Mutations in an antibody Fv against a bacterial regulatory protein

The target was a regulatory protein from Alphaproteobacteria: MKSFLRICTALAVFAFPSMGWTDVNLLMAEEPGCSWCARWNAEVGDAYHLTDEGRTAPLQRFDLHDGPPDGVTLKSGIYFTPTFVLVKDGVELSRIEGYPGEDFFWGFLARMLENAGLPAGEPTQDNG

The starting Fv, numbered sequentially along each chain, was: VH: QVQLVQSGAEVKKPGSSVKVSCKASGGTLNDYFIHWVRQAPGQGLEWMGGIVPFIGIADYNQRFKGRVTITADESTSTAYMELSSLRSEDTAVYYCARDAGPGTQLFLLAYWGQGTLVTVSS VL: DIVMTQTPLSLSVTPGQPASISCRSSQSLEFQPGKNVLHWYLQKPGQSPQLLIYFVSNRASGVPDRFSGSGSGTDFTLKISRVEAEDVGVYYCMQGLELRLTFGQGTKLEIK

Predicted starting complex, target first:
């Protein structure tokens, strides 16, 4: 990271004392014709970025066939769509395989964020 | 390998309630969907509902809405199913089952408890 | 709800003969291309149900290779190439795609 060291007054970059920031994302593996992906998009996805969870872990979509974004290390292969992977600094922390409905999705995501020491969103009133 | 151990058989009067427990040994329930399935004498299998213990969210078969409460105790790795306002047609074997993998949403009842006979007699 | 329909509801088979059980769903069980969330369970007399076949065609641990599953979409089949006395019991298909989980009515297999 040679250019990184030469710009220490202009940019805050990871790996040195100036680097307190982390890159947290929720990856979503999807593919054409995935009916459960379409259901997630309709029930959750359109408003995801407006939630506390969505601001903490911004969504990043990828096509299952293309593989995950560059620099991502997964714990295992992805065999189902949708699959949601919580990553921090490109490293998988945990995942949700599939989508059985929004109450379970939010419950799993909130627990995943809590276990990662990140802010968790509040559950909706009707998930208990 | 995980084993699911259920509470013992019960004899109940109509109008009462029953609470059946399901405890894991050799594994945990906490991160899995835990399902409850019943079987009346000579009949097929009927899904009643399920819970993921660590999030505390349950989902129910609407046939039982208002009579079934499914809960879990994460500290003991135990799930519970309570059926209220018992009727004679609630006489059945009640099974718990754990899903195959944590965090999965494609349901596969991989591990079954031994079953709990609940007899409702007037 | 996804309705699961098994045929036949009862089979009486001479030992060594084949058996075939059909399971049809009211809607497609395809989760993604080529992946159908259809499972088969066997309940032997006096026992809990046990997993027999998962995701249409995969045999569970310890299940003999005389058991096979096939199908896609809404139409699925369980076959036993040569029925043995230990195969007696009730066979259930189940869809694992959506809550509420639903089972077929069961097919009772007996030896004649």
């Amino acid at each position: 990271m040679k250019s990184f060291l030469r710009i220490c007054t202009a940019l805050a970059v990871f790996a040195f004392p100036s680097m307190g920031w982390t890159d947290v994302n929720l990856l979503m593996a999807e593919e054409p014709g995935c009916s459960w992906c379409a259901r997630w998009n309709a029930e959750v996805g359109d408003a995801y970025h407006l939630t506390d969870e969505g601001r903490t872990a911004p969504l990043q979509r990828f096509d299952l066939h293309d593989g995950p974004p560059d620099g991502v290390t997964l714990k295992s292969g992805i065999y189902f769509t949708p699959t949601f992977v919580l990553v921090k600094d490109g490293v998988e922390l945990s995942r949700i395989e599939g989508y059985p409905g929004e109450d379970f999705f939010w419950g799993f995501l909130a627990r995943m964020l809590e276990n990662a020491g990140l802010p968790a969103g509040e559950p909706t009133q009707d998930n208990g | 390998q995980v084993q699911l151990v259920q509470s013992g058989a019960e004899v109940k009067k109509p109008g009462s309630s029953v609470k059946v427990s399901c405890k894991a040994s050799g594994g945990t329930l906490n991160d899995y969907f835990i399902h409850w399935v019943r079987q009346a004498p000579g009949q097929g299998l009927e899904w009643m509902g399920g819970i993921v213990p660590f999030i505390g969210i349950a989902d129910y078969n609407q046939r039982f809405k208002g009579r079934v409460t499914i809960t879990a105790d994460e500290s003991t790795s135990t799930a519970y199913m309570e059926l209220s306002s018992l009727r004679s047609e609630d006489t059945a074997v009640y099974y718990c089952a754990r899903d195959a993998g944590p965090g999965t949403q494609l349901f596969l009842l991989a591990y079954w408890g031994q079953g709990t006979l609940v007899t409702v007699s007037s | 709800d996804i309705v699961m329909t098994q045929t036949p509801l009862s089979l009486s088979v001479t030992p060594g003969q084949p058996a075939s059980i059909s399971c049809r769903s009211s809607q497609s069980l395809e989760f993604q291309p080529g992946k159908n969330v259809l499972h088969w369970y066997l309940q032997k007399p006096g026992q809990s149900p046990q997993l027999l076949i998962y995701f249409v065609s995969n045999r569970a641990s310890g299940v003999p290779d005389r058991f096979s599953g096939s199908g896609s979409g809404t139409d699925f089949t369980l076959k036993i190439s040569r029925v043995e006395a230990e195969d007696v019991g009730v066979y259930y298909c189940m869809q694992g795609l959506e809550l509420r989980l639903t089972f077929g009515q069961g097919t009772k297999l007996e030896i004649k």

All structures and binding effects described here, however plausible, were predicted rather than measured.

1. The heavy I55S mutant was expected to bind less avidly than the starting design, which remained the incumbent. In CDR-H2, heavy Ile55 had rested against Phe104, Gly107 and Phe108 on a target helix, whereas the serine could not be placed reliably. A small polar side chain was probably a poor cover for this hydrophobic surface.

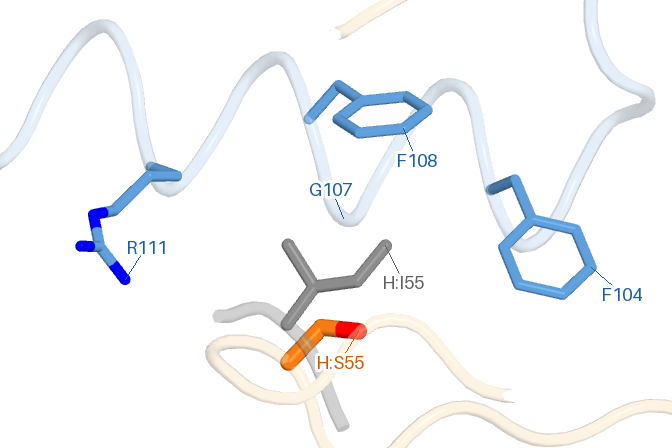
Heavy I55S, with the old side chain in gray, the new one in orange, and target Phe104, Gly107, Phe108 and Arg111 in blue. Throughout, dashed lines are the polar contacts of just the one model drawn; some don't hold up in repeat predictions, and the text doesn't count them.

2. The mutant combining heavy I57N and light F31E engaged the target less strongly than the incumbent in the prediction. Heavy Ile57 had touched target Asp103 and Phe104, and light Phe31 had lain against target Trp36 and Phe80. The positions of both replacements were uncertain. Each put a polar group where aromatic rings had met a hydrophobic partner, so either could have caused the decline.

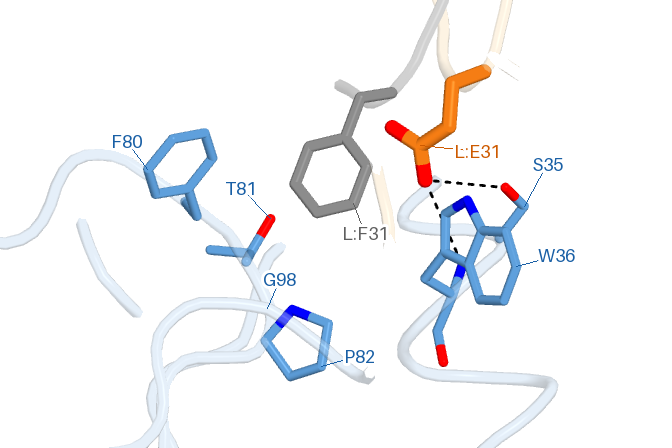
Light F31E, with target residues including Ser35, Trp36 and Phe80.

3. Here heavy L106P raised predicted binding greatly and was carried forward. Like the leucine, this CDR-H3 proline contacted target Phe80. Elsewhere, light Pro33 came against target Glu31 and Gly33, while light Gln32 lost a hydrogen bond to target Thr81. Proline restricts the backbone and may have held the loop in a favorable shape, since the contacts alone hardly explained so large a gain.

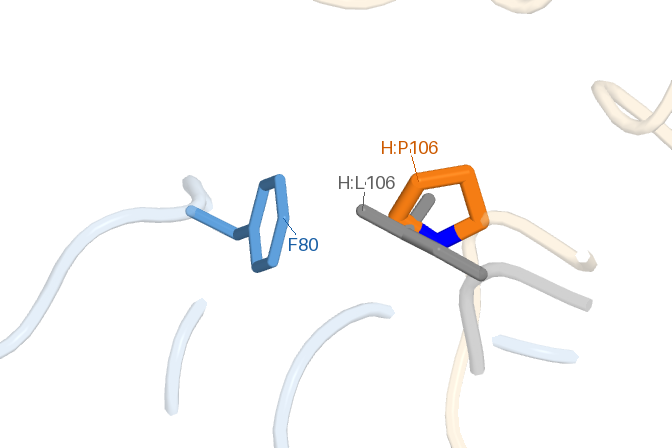
Heavy L106P, with target Phe80.

4. Heavy V52F and heavy T104H were examined together. Predicted binding was diminished, and the incumbent stayed. Heavy Phe52 met target Phe104 and Phe108, as the valine had. Heavy His104 reached target Phe80, where the threonine had only grazed target Glu97. Light Gln32 regained its bond to target Thr81, but light Glu98 lost touch with target Trp36. The larger side chains may have crowded the interface, though neither could be blamed individually.

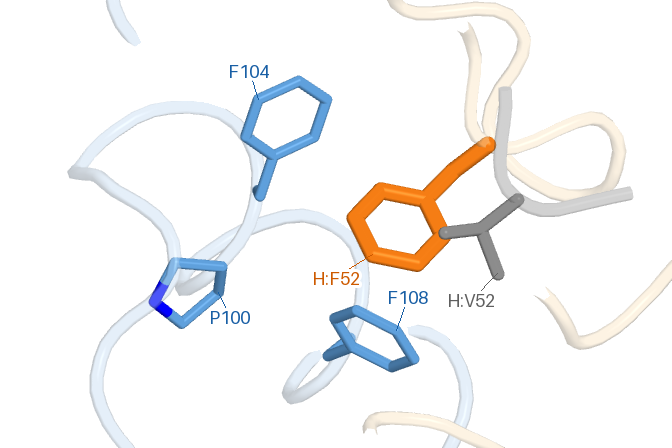
Heavy V52F, with target Pro100, Phe104 and Phe108.

5. For light Q32S, the affinity prediction was a decline from the incumbent. In CDR-L1, the glutamine had hydrogen-bonded to target Glu31 and the backbone of target Tyr79 and Thr81, while leaning on target Phe80. Serine merely brushed target Glu31 and Thr81. It was apparently too short to sustain that network, and a new contact between light Lys35 and target Phe80 did not make up the difference.

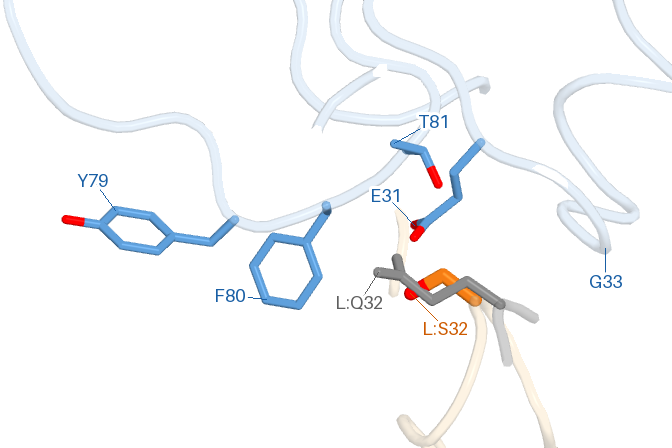
Light Q32S, with target Glu31, Gly33, Tyr79, Phe80 and Thr81.

6. The light L97Y mutant was expected to bind more avidly than the incumbent, and it took over. In CDR-L3, tyrosine kept the leucine's contact with target Trp36 and added a hydrogen bond to target Ser35. Further off, heavy Phe33 met target Pro100, heavy Thr104 bonded to the backbone of target Glu97, and light Lys35 met target Phe80. A flat aromatic ring plausibly suited the tryptophan better than a branched side chain did.

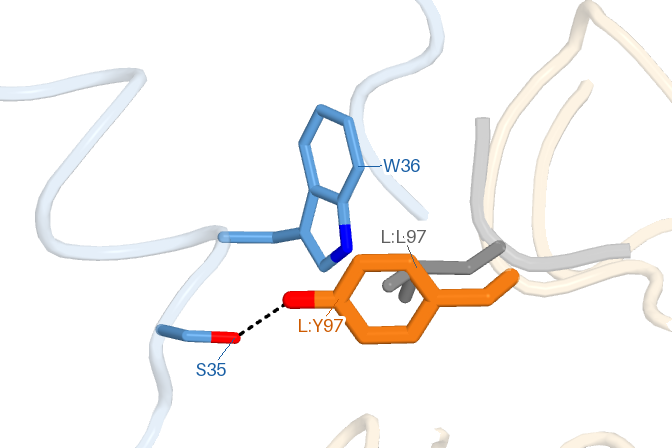
Light L97Y, with target Ser35 and Trp36.

7. As modelled, the heavy G103Y mutant engaged the target about as strongly as the incumbent did, and it was not kept. The CDR-H3 glycine had just skimmed target Phe108, and the tyrosine made only glancing contact with target Glu97. In this setting, the added ring seemed to find nowhere to bury itself.

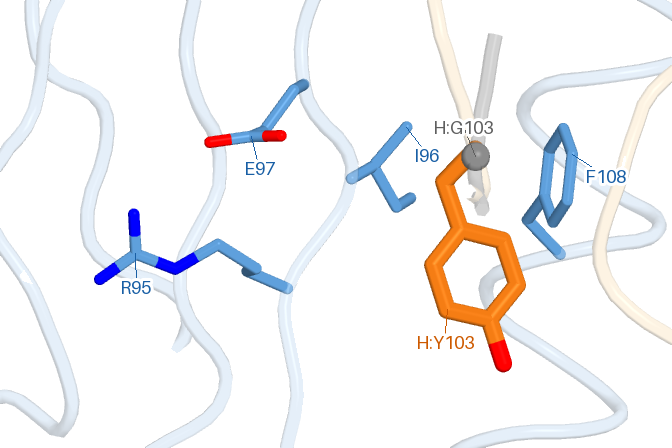
Heavy G103Y, with target Arg95, Ile96, Glu97 and Phe108.

8. Here light E98D kept predicted binding roughly steady, leaving the incumbent in place. The CDR-L3 glutamate had lain against target Trp36, while the shorter aspartate made no lasting contact. Gains elsewhere may have compensated: heavy Pro106 reached that tryptophan, light Phe31 formed a backbone hydrogen bond with target Ser35, and light Gln32 added a bond to target Thr81.

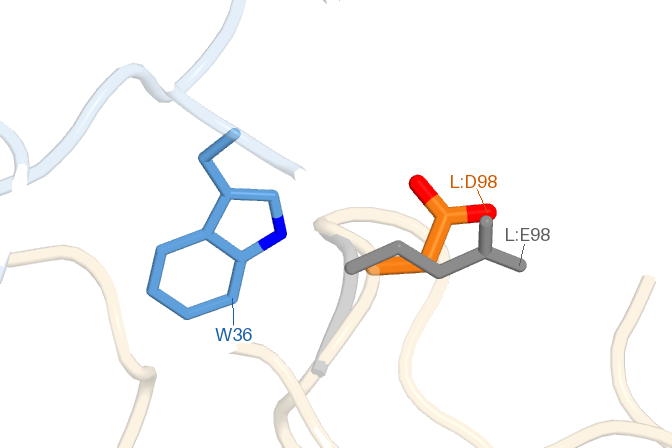
Light E98D, with target Trp36.

9. Heavy Q105P was examined next, and it diminished computed binding. The CDR-H3 glutamine had fitted against target Trp36, Gly98 and Tyr99, with hydrogen bonds to the backbone of target Glu97 and Tyr99. Proline touched target Tyr99 and Pro100 but made neither bond, as might be expected of a residue with no backbone NH or polar side chain. Neighboring heavy Thr104 also lost its hold on target Glu97 and Pro100. New bonds from light Phe31 to target Ser35 evidently could not offset this.

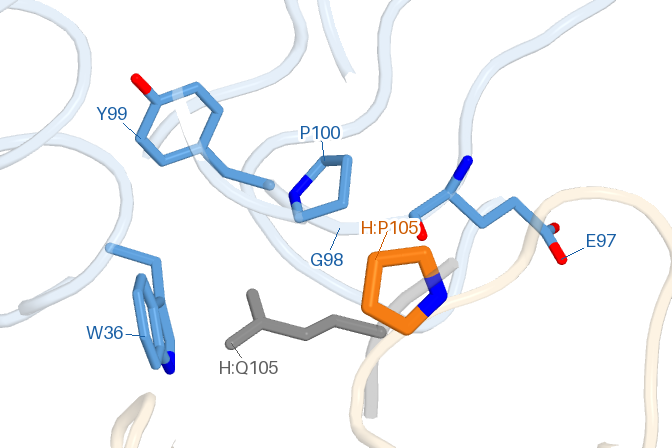
Heavy Q105P, with target Trp36, Glu97, Gly98, Tyr99 and Pro100.

10. For heavy T104M, predicted affinity showed no real departure from the incumbent, so threonine stayed. It had bonded to the backbone of target Glu97 and touched target Pro100 and Phe108. Methionine kept those partners, bonding through its own backbone, and also reached target Phe104. Light Phe31 and Gln32 gained contacts too, yet these additions brought no clear benefit, a result the contacts did not explain.

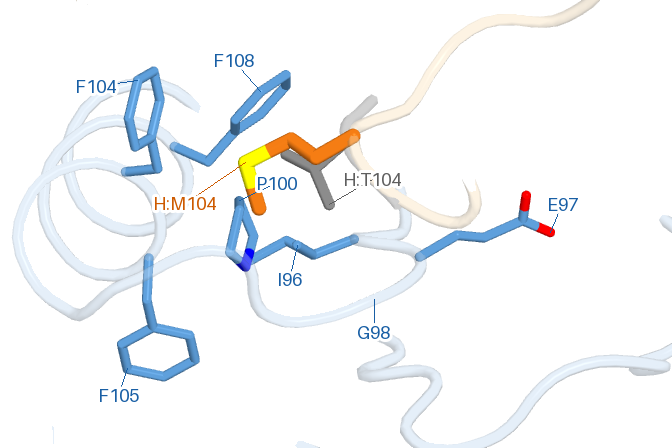
Heavy T104M, with target residues including Glu97, Pro100, Phe104 and Phe108.

11. The light Y97F mutant was expected to bind much as the incumbent did, and tyrosine was retained. Removing the hydroxyl removed the bond to target Ser35, but phenylalanine still lay against target Trp36 and bonded to it through the light-chain backbone. Heavy Phe33 and light Leu99 lost contact with target Pro100 and Phe104, respectively, at no evident cost. The ring, more than the hydroxyl, therefore seemed to account for the advantage over leucine.

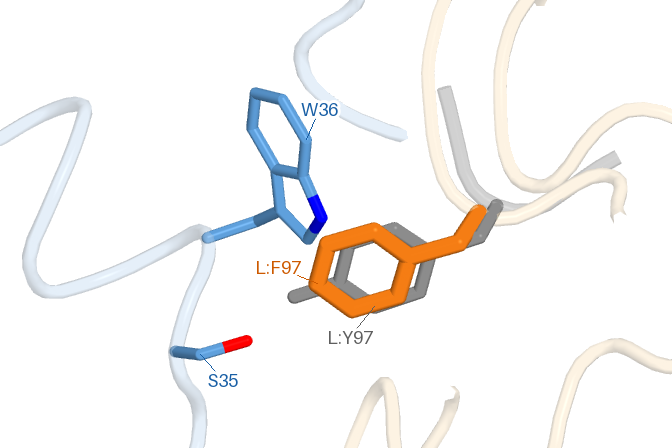
Light Y97F, with target Ser35 and Trp36.

12. The heavy F107Y mutant engaged the target less strongly than the incumbent in the prediction. The CDR-H3 phenylalanine had sat against target Pro100, which the tyrosine scarcely reached. Heavy Phe33 also parted from that proline, heavy Thr104 from the backbone of target Glu97, and light Leu99 from target Phe104. The extra hydroxyl may have been hard to accommodate in a snug, nonpolar space.

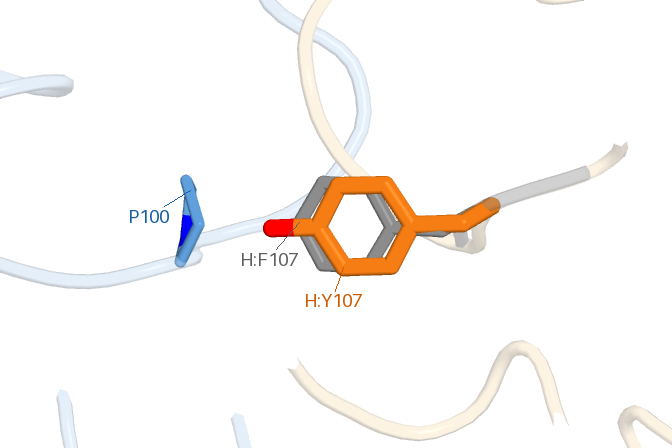
Heavy F107Y, with target Pro100.

13. Here heavy F54S and heavy G103Y together raised predicted binding, and both were carried forward. At heavy position 54, serine gave up the ring's contacts with target Phe108 and Arg111 but kept the backbone hydrogen bond to that arginine. Heavy Tyr103, replacing a glycine that had hardly met the target, nestled against target Ile96, Phe108 and Met112 and bonded backbone to backbone with target Glu97. Heavy Thr104 left target Pro100 and Phe108 and shifted its bond to the side chain of target Glu97, while heavy Gln105 gained a backbone bond with target Gly98. Because G103Y alone had been neutral, removing one ring may have made room for the other beside target Phe108. F54S was never tried alone, so this cooperation remained an inference.

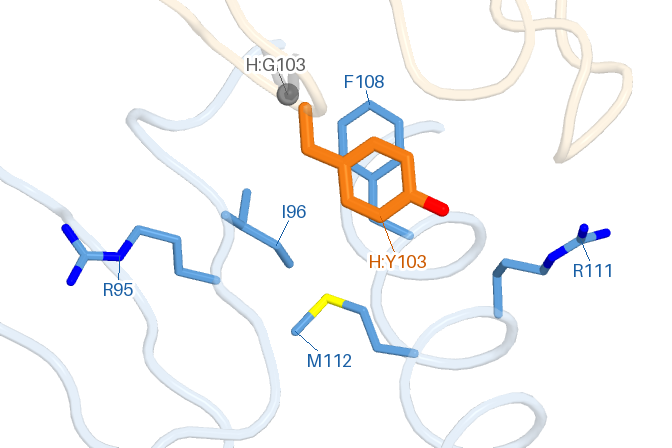
Heavy G103Y, with target Arg95, Ile96, Phe108, Arg111 and Met112.

14. Heavy F33W and light F31T were examined as a pair, and computed binding was diminished. In CDR-H1, tryptophan touched target Pro100, Phe104 and Phe108, as phenylalanine had. Light Thr31 kept the contact with target Trp36 and added backbone bonds to target Ser35. However, heavy Val52, Ile55 and Phe107 lost contact with target Phe104, Arg111 and Pro100, respectively. The bulkier tryptophan may have displaced its neighbors, or the light-chain ring may have been missed.

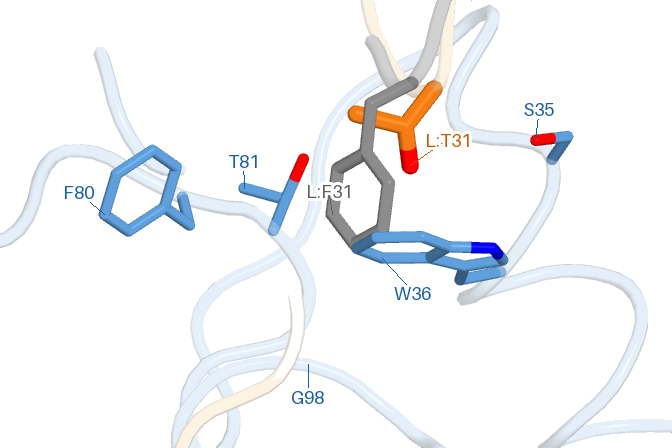
Light F31T, with target residues including Ser35, Trp36 and Phe80.

15. For heavy G101R, the affinity prediction was essentially no change, and the incumbent stood. The CDR-H3 glycine had made no persistent contact, whereas arginine formed a salt bridge with target Glu97. Such a bridge can cost as much in lost hydration and side-chain freedom as it returns, which may have happened here.

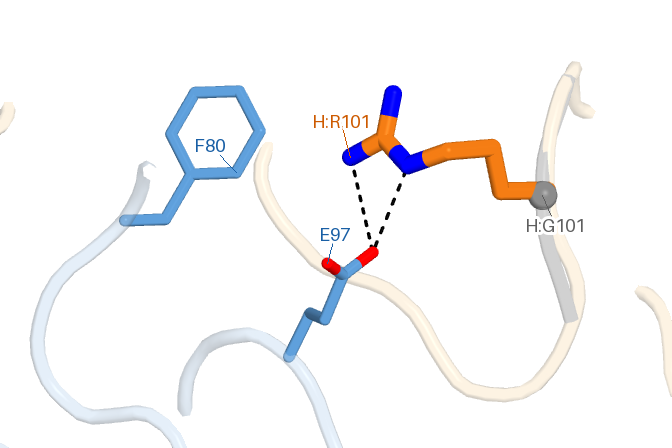
Heavy G101R, with target Phe80 and Glu97.

16. The mutant with heavy T104R and light Q32S was expected to bind about as avidly as the incumbent, and it was not adopted. Heavy Arg104 replaced the threonine's hydrogen bond to target Glu97 with a salt bridge and also reached target Phe80. Light Ser32 touched target Thr81 but lost the glutamine's hydrogen bonds. Since Q32S alone had been unfavorable in an earlier incumbent, the arginine may have offset a loss, although it was never tested separately.

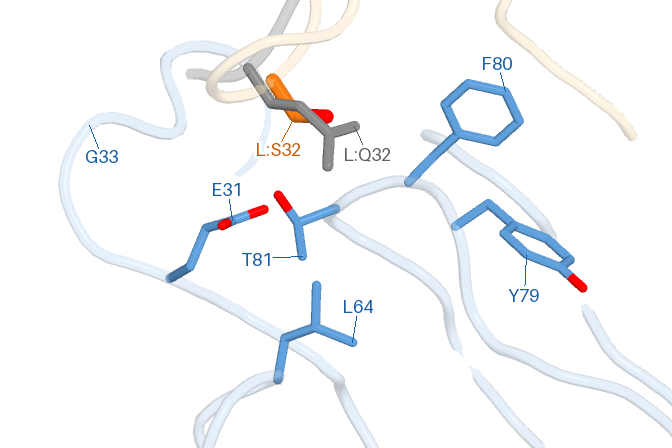
Light Q32S, with target residues including Glu31, Tyr79, Phe80 and Thr81.

The best design overall carried heavy F54S, G103Y and L106P with light L97Y. It was predicted to bind far better than the start, through a confidently modelled interface, and its sequence was: VH: QVQLVQSGAEVKKPGSSVKVSCKASGGTLNDYFIHWVRQAPGQGLEWMGGIVPSIGIADYNQRFKGRVTITADESTSTAYMELSSLRSEDTAVYYCARDAGPYTQPFLLAYWGQGTLVTVSS VL: DIVMTQTPLSLSVTPGQPASISCRSSQSLEFQPGKNVLHWYLQKPGQSPQLLIYFVSNRASGVPDRFSGSGSGTDFTLKISRVEAEDVGVYYCMQGYELRLTFGQGTKLEIK

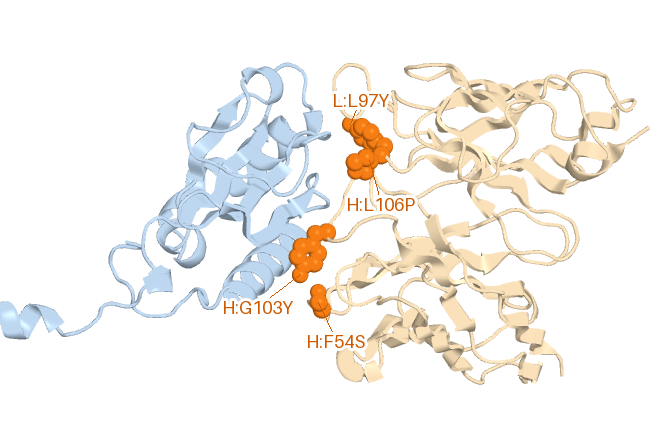
The final complex, with the target in pale blue, the binder in pale orange and the side chains that differ from the start as orange spheres.

Taken together, the predictions favored hydrophobic cover for target Pro100, Phe104 and Phe108, supplied by heavy Phe33, Val52, Ile55, Ile57 and Phe107. Tyrosine at heavy 103 extended that cover to target Ile96 and Met112 when paired with a small serine at heavy 54. In CDR-H3, they also favored glutamine at heavy 105 to hydrogen-bond with the target backbone, and proline at heavy 106 beside target Phe80. On the light chain, they preferred an aromatic ring at 97 against target Trp36 and the long, polar glutamine at 32 to reach target Glu31, Tyr79 and Thr81.

The predictions argued against serine at heavy 55 or light 32, proline at heavy 105 and tyrosine at heavy 107. Less certainly, because those mutations came in pairs, they disfavored extra bulk at heavy 33 and 52 and polar residues at heavy 57 and light 31. Mutants with a new salt bridge to target Glu97 showed no net gain, so the better prospect for predicted binding lay in closely fitted nonpolar surfaces and preserved hydrogen bonds to the target backbone.